A minibinder for a putative nickel-responsive regulator

The target, a putative nickel-responsive regulator from unclassified Candidatus Bathyarchaeota, or possibly one domain of it: MKGKGVVRFSVSTNPNLLEDFDQAIRRLGYDRSKAIQAAMRNYLGELKLSEGVGLVAGALVVLYNHGTVGLEGKLTDIQHEFQHLITSTLHVHLTEDVCLEIIAVRGQVKETRELAQKIMVQRGVMQLKLALVHP

The starting binder, 81 residues long: GVREEIEELAAHFVERMFPPSAEEGERVARELARLLAELNARLNADGRRDADAPLEMKQLGPNRYRIDIPGGYLVFRVEEQ

Modelled complex:
């Protein structure tokens, strides 16, 4: 049924689940169709991430102690190694001791996870959060 | 809380990470400077940053720019059409 416009389908569901879903999305201002389509896209994205394939976009959010000897140089070297993935970076001096770096990425999920893993294991990295979605 | 503000900053940045022009990138940097000033005010009682200070942009390459902002910097790429 690929082609023009939309297709219709139906699902059966637990009444309590649907009620909870409708209440939640109403607070966000979404109608059911928009919310379900968003949920379907997110589910497909989760499947692709678990399989380790596909193109993704997103960000790595890194908190690190900038006073750790050699850490900033190592982070720079790692980012140069993966610069083909990196579209933008935001560097923030949060406190005297803590830097926040937000690294926007676009590319293969396998390489993006490799980048995240290489950063995460460096001494002085306090926290790393990876948020990826499929375009 | 502070965690939620960091998440909002990250979301704002990711949403705008591909500005169509250097001018839009500068506008994004201004918005980020204001968010950073608010965050800094909550983290540092005696620190206050001027979110309206002039921003200086350097071109690093044909489609790559750096903008220094109070409390940090942004490096971004303008995607070719």
């Amino acid at each position: 049924m690929k082609g023009k416009g939309v297709v219709r389908f139906s699902v059966s569901t637990n009444p309590n689940l649907l009620e909870d879903f409708d209440q939640a999305i109403r607070r966000l201002g979404y109608d059911r169709s928009k919310a379900i389509q968003a949920a379907m896209r997110n589910y497909l994205g989760e499947l692709k991430l678990s399989e380790g394939v596909g193109l993704v976009a997103g960000a790595l959010v890194v908190l690190y102690n900038h006073g750790t000897v050699g850490l900033e140089g190592k982070l720079t070297d790692i980012q140069h190694e993966f610069q083909h993935l990196i579209t933008s970076t935001l560097h923030v001096h949060l406190t005297e001791d803590v830097c926040l770096e937000i690294i926007a990425v676009r590319g293969q999920v396998k390489e993006t996870r490799e980048l995240a893993q290489k950063i995460m294991v460096q001494r002085g990295v306090m926290q790393l959060k990876l948020a990826l979605v499929h375009p | 809380g502070v965690r939620e503000e960091i998440e909002e900053l990250a979301a704002h940045f990711v949403e705008r990470m591909f500005p169509p022009s250097a001018e839009e990138g500068e506008r994004v940097a201004r918005e980020l400077a204001r968010l950073l000033a608010e965050l800094n005010a909550r983290l540092n009682a005696d620190g206050r940053r001027d979110a309206d200070a002039p921003l200086e942009m350097k071109q690093l390459g044909p489609n790559r720019y750096r903008i220094d902002i109070p409390g940090g910097y942004l490096v971004f790429r303008v995607e070719e059409q």

The site is mostly β-sheet. The binder's third strand pairs with the target strand from T87 to H93, while its helices cover a hydrophobic face that includes target L90, V92, L94, L100 and I102. Every structure and outcome here is a computational prediction, and none has been measured in an experiment. Each round of swaps is made on the best binder so far, the working design, and judged against it.

Design 1. We begin in the pairing strand with F76R and R77Y. F76 grazes target T87 and S88, and R77 makes a backbone hydrogen bond with target T87. The modelled interface deteriorates sharply, and no reliable pose emerges. Backbone bonds need no particular side chain, so the swaps may be unsettling the strand itself.

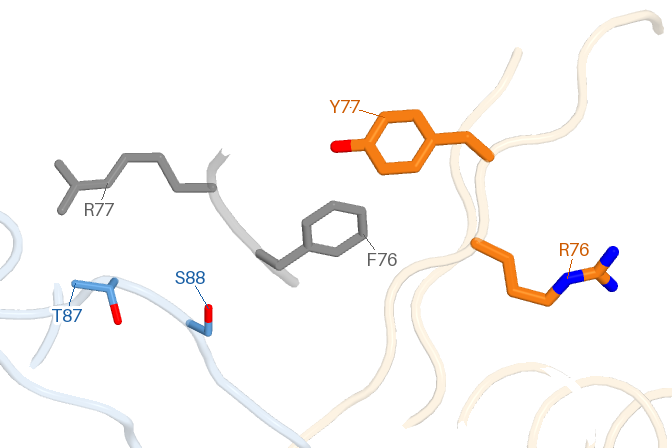
R77Y and F76R, overlaid on the earlier pose near target T87 and S88, with old side chains gray, new ones orange and target residues blue. Here and below, any dashes link polar atoms that lie close in one sampled model; only those that persist from model to model count as bonds in the text.

Design 2. Next come L9M, A10V and N40L. In the first helix, L9 rests against target L90 and I102, and A10 against I102; N40, in the second, brushes target L94. The predicted effect is strongly negative, leaving the binder's placement uncertain. Valine's branched side chain may crowd the snug position 10, though any of the swaps could contribute.

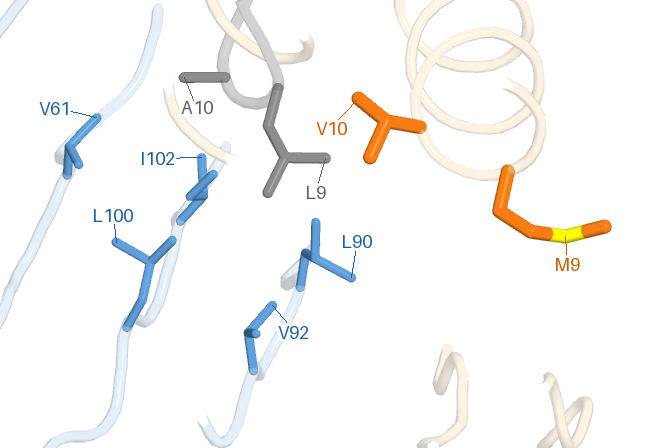
L9M and A10V, overlaid on the earlier pose, with target V61, L90, L100 and I102.

Design 3. This one combines E7L, F13Y and L39A. E7 forms a salt bridge with target K129, F13 lies across target S88, T89, L90, I102 and A104, and L39 just reaches target L94. The set is predicted to be highly damaging, with no dependable complex. Leucine cannot keep the salt bridge, and tyrosine may push a hydroxyl into greasy surroundings.

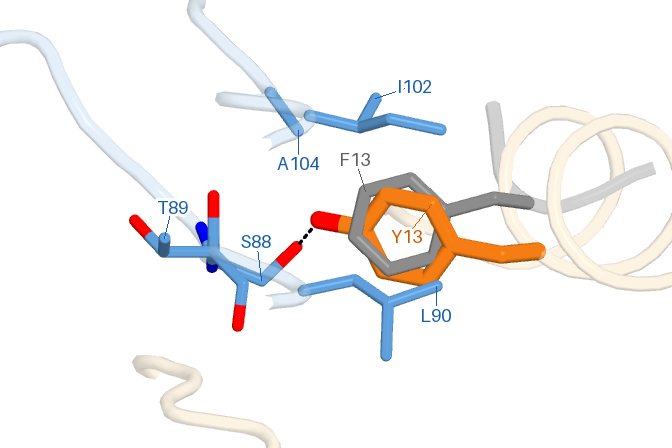
F13Y beside target S88, T89, L90, I102 and A104.

Design 4. Here we have L36F, Y73S and E79D. L36, in the second helix, contacts target V92. Y73 meets target H91 through both backbone bonding and packing, while loop residue E79 skims target R106. The modelled interface deteriorates badly and cannot be placed with confidence. Serine probably forfeits the ring's packing, and phenylalanine may be too bulky at 36.

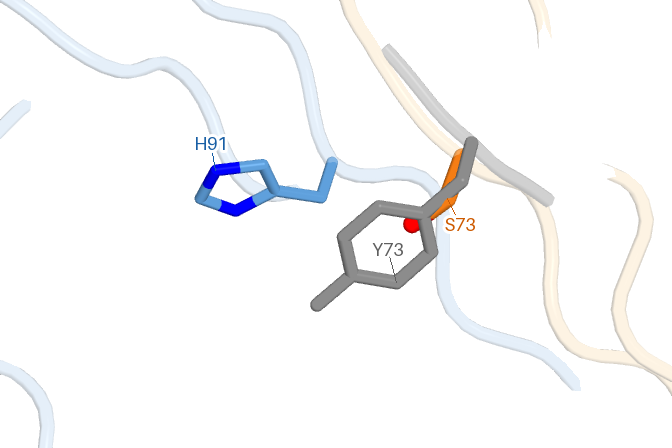
Y73S next to target H91.

Design 5. Now take F13I, L39Q and R49K. F13 covers the middle of the sheet, L39 lightly touches target L94, and loop residue R49 has no lasting target contact. The predicted effect is negative. I13 keeps target L90 and I102 but loses S88, T89 and A104, and neither Q39 nor K49 engages the target steadily. Binder F76 gains target S88, while binder L32 loses target L90. Reduced coverage of the sheet may explain the decline.

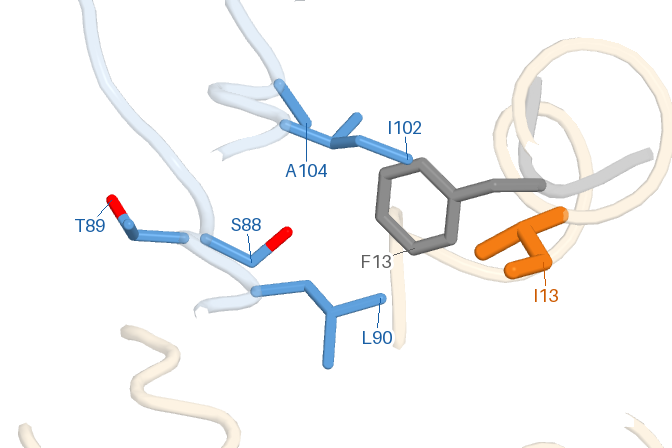
F13I with target S88, T89, L90, I102 and A104.

Design 6. The swaps are F13L, L32N and F76N. Both F13 and the second helix's L32 lean on target L90, and F76 sits at the fringe of target T87 and S88. Together they are predicted to be severely deleterious, and the pose is unresolved. Asparagine at 32 brings a polar amide to a hydrophobic patch, a plausible cost, but the leucine at 13 cannot be judged separately.

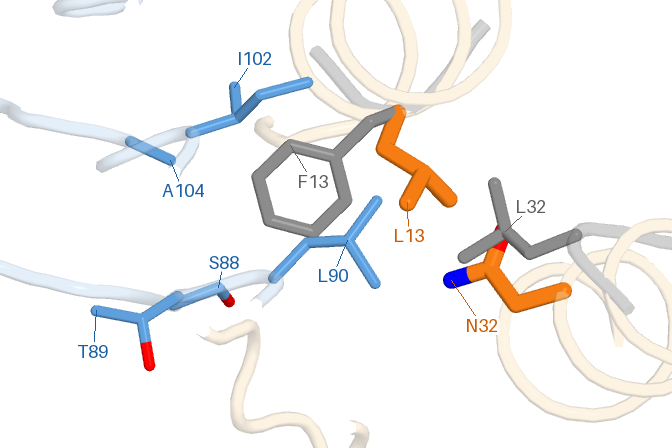
F13L and L32N, overlaid on the earlier pose, with target S88, L90, I102 and A104.

Design 7. F13I returns, with G71P and V75A. F13 sits on the sheet, while the backbones of G71 and V75 bond to target H93 and T89, respectively. The modelled interface deteriorates greatly, with no trustworthy arrangement. Proline lacks an amide hydrogen and alanine favors strands less than valine, so the pairing may suffer.

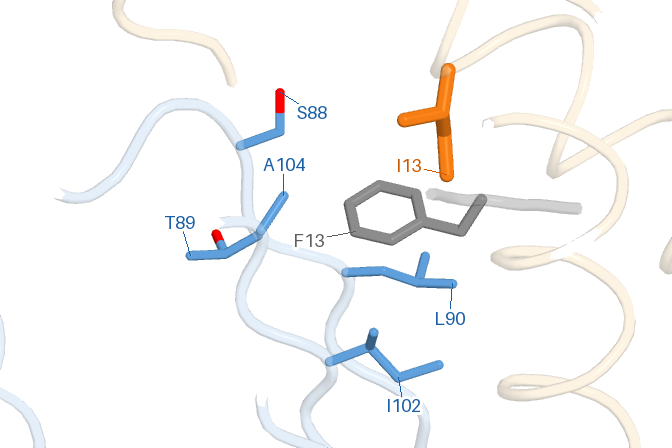
F13I, overlaid on the earlier pose, with target S88, L90, I102 and A104.

Design 8. Consider I6L, R49N and G72L. I6, in the first helix, contacts target L100, R49 has no regular target partner, and strand residue G72 lies just within reach of target H91, V92 and H93. The predicted effect is heavily negative, and the binder finds no convincing position. There may be no room for leucine where glycine sat.

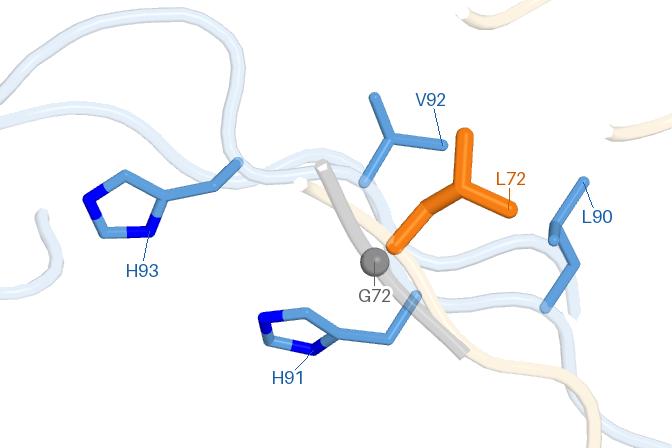
G72L alongside target L90, H91, V92 and H93.

Design 9. We turn to F18R and Y73I. Loop residue F18 nestles against target T87 and R106, and Y73 against target H91. This pair is predicted to be very damaging; no credible pose results. Arginine at 18 would put like charge near target R106, and isoleucine may replace the flat ring at 73 poorly.

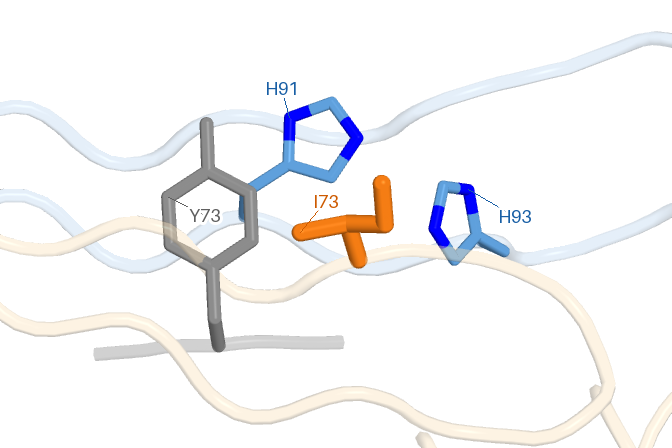
Y73I, overlaid on the earlier pose, with target H91 and H93.

Design 10. Next are F13W, L32M and L43F. F13 and L32 share target L90, and L43, in the second helix, touches target L94. The modelled interface deteriorates steeply, leaving the docking in doubt. Everything stays hydrophobic, so the likelier problem is shape, perhaps the larger rings at 13 and 43.

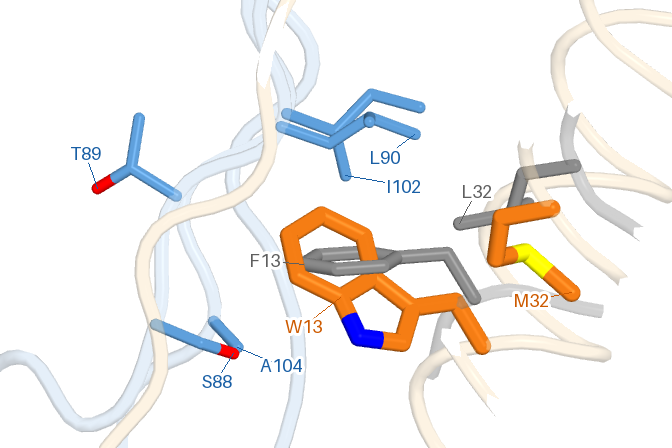
F13W and L32M with target S88, L90, I102 and A104.

Design 11. L9E and L74Q change a helix leucine and a strand leucine that both contact target L90, with L9 also reaching target I102. The predicted effect is strongly negative, without a well-defined complex. Burying a charge and an amide against these nonpolar residues would probably cost hydration with little in return.

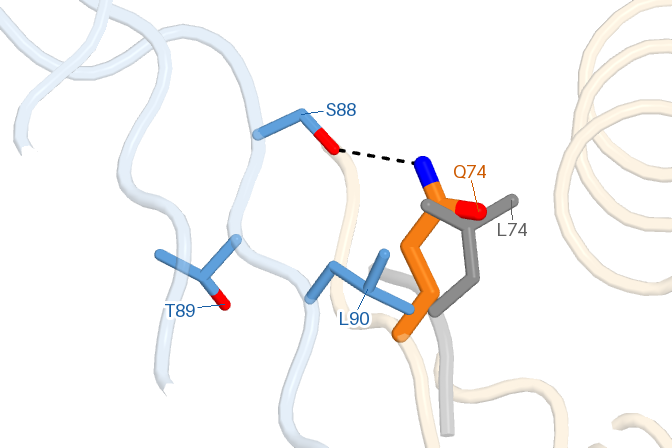
L74Q near target S88, T89 and L90.

Design 12. This set is F13L, G71A and E79R. F13 spans the sheet, G71 bonds to the backbone of target H93, and E79 grazes target R106. The set is predicted to be highly advantageous, and becomes the working design. L13 holds target S88, L90, I102 and A104, giving up T89. A71 keeps the backbone bond, and R79 has no persistent target contact. Binder F76 picks up target S88, while binder L9 loses target L90 and I102. The contacts alone do not explain so large a gain. Leucine may fit better, or alanine may steady the loop. F13L also appears in design 6, so its companions evidently matter.

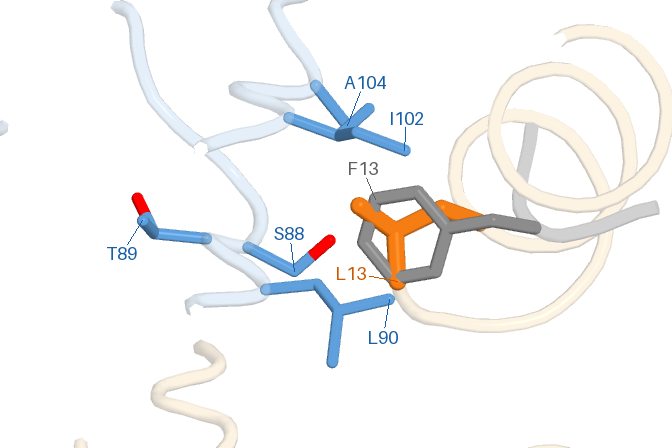
F13L with target S88, T89, L90, I102 and A104.

Design 13. On this new background come A10P and L13M. A10 touches target I102, and L13 touches target S88, L90, I102 and A104. The modelled interface deteriorates markedly, and the pose becomes unreliable. Proline within a helix is the natural suspect, though methionine is not tested alone.

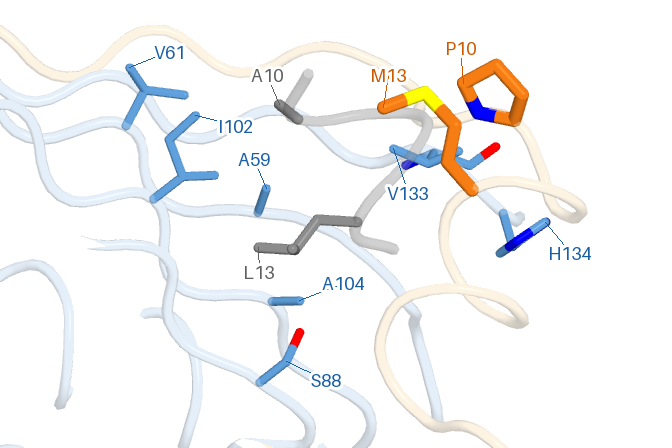
L13M and A10P, overlaid on the earlier pose, with target A59, V61, S88, I102 and A104.

Design 14. Now we try F18L and N40L. F18 lies against target T87 and R106, and N40 at this stage brushes target H93. The pair is predicted to be beneficial and is carried forward in the working design. L18 keeps only target T87, while L40 settles against target L94. Binder M17 loses its backbone bond to target S88, and binder F76 its contact there. The added hydrophobic packing at 40 may outweigh these losses, although N40L does not rescue design 2.

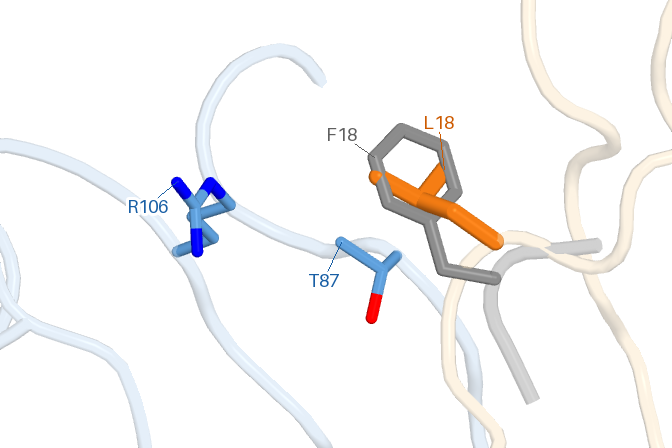
F18L beside target T87 and R106.

Design 15. The swaps here are L9M, A10I and M17L. In the working design, L9 again contacts target L90, A10 contacts target I102, and loop residue M17 lies on target T87 and R106. The predicted effect is strongly negative. M9 shifts to target I102, I10 adds target V61, and L17 adds target A104. Binder F76 regains target S88, but binder L13 loses target A104. New contacts need not mean a better fit: as in design 2, bulk at 10 may displace the helix, though both designs also carry L9M.

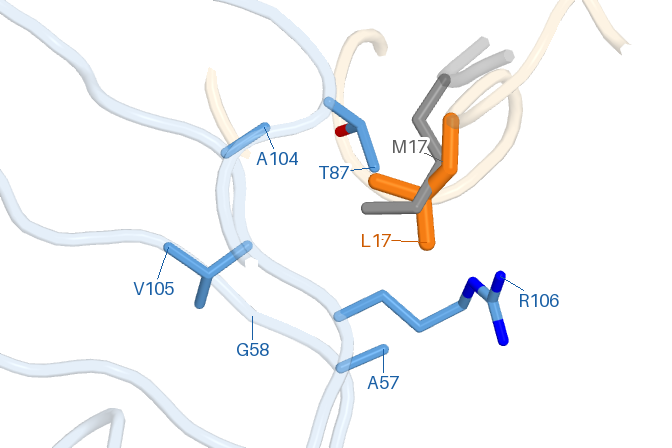
M17L with target T87, A104 and R106.

Design 16. We pair E26V with A71G. E26, in the second helix, makes no sustained target contact, and A71 bonds to the backbone of target H93. The combination is predicted to be severely deleterious, with no secure placement. Glycine makes that same bond in the starting binder, so contacts offer little explanation. A looser loop or a helix weakened by valine could be responsible.

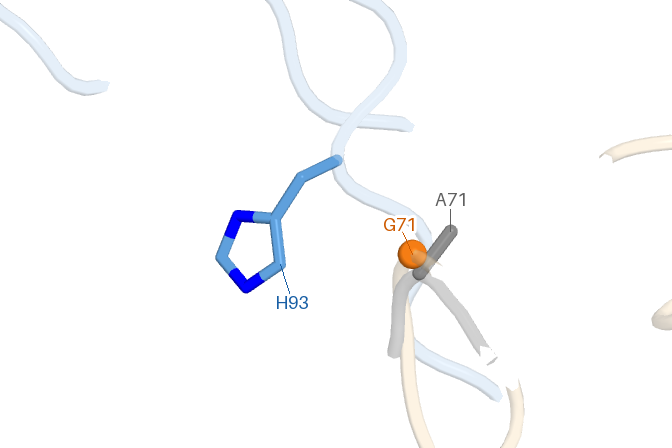
A71G next to target H93.

The best binder overall is design 14, carrying F13L, F18L, N40L, G71A and E79R. Its modelled interface is confident and greatly improved over the start: GVREEIEELAAHLVERMLPPSAEEGERVARELARLLAELLARLNADGRRDADAPLEMKQLGPNRYRIDIPAGYLVFRVREQ

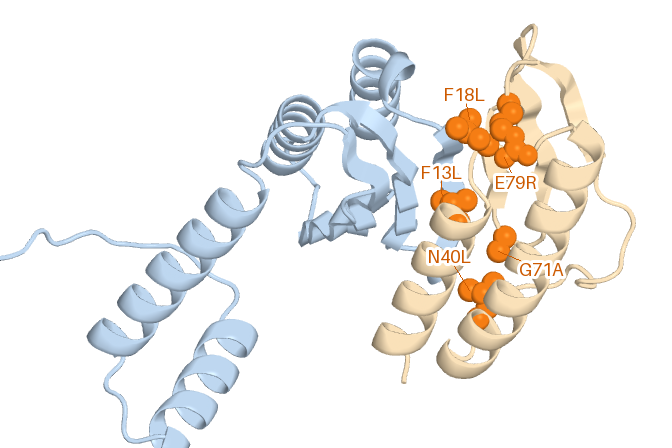
The final complex, with the target pale blue, the binder pale orange and side chains that differ from the start as orange spheres.

So what does this target want? The predictions favor an intact strand pairing, with binder A71, Y73, V75 and R77 bonding to the backbone of target H93, H91, T89 and T87, respectively. R77 also bonds to the backbone of target I86, and Y73 supplies a ring against target H91.

Over the sheet, they favor moderately sized aliphatic side chains: binder L9, L32 and L74 around target L90, L13 on target I102 and A104, and a small A10 beside target I102. Binder I6 covers target L100, V14 covers target G58 and A59, L36 meets target V92, and L39 and L40 flank target L94. At the rim, binder M17 and L18 lie on target T87, and acidic E7 pairs with target K129.

The predictions disfavor designs that put polar groups against target L90, larger rings at binder position 13, bulk at 10 or 72, or proline at 10 or 71. Because the swaps always come in groups, each of these preferences remains an inference.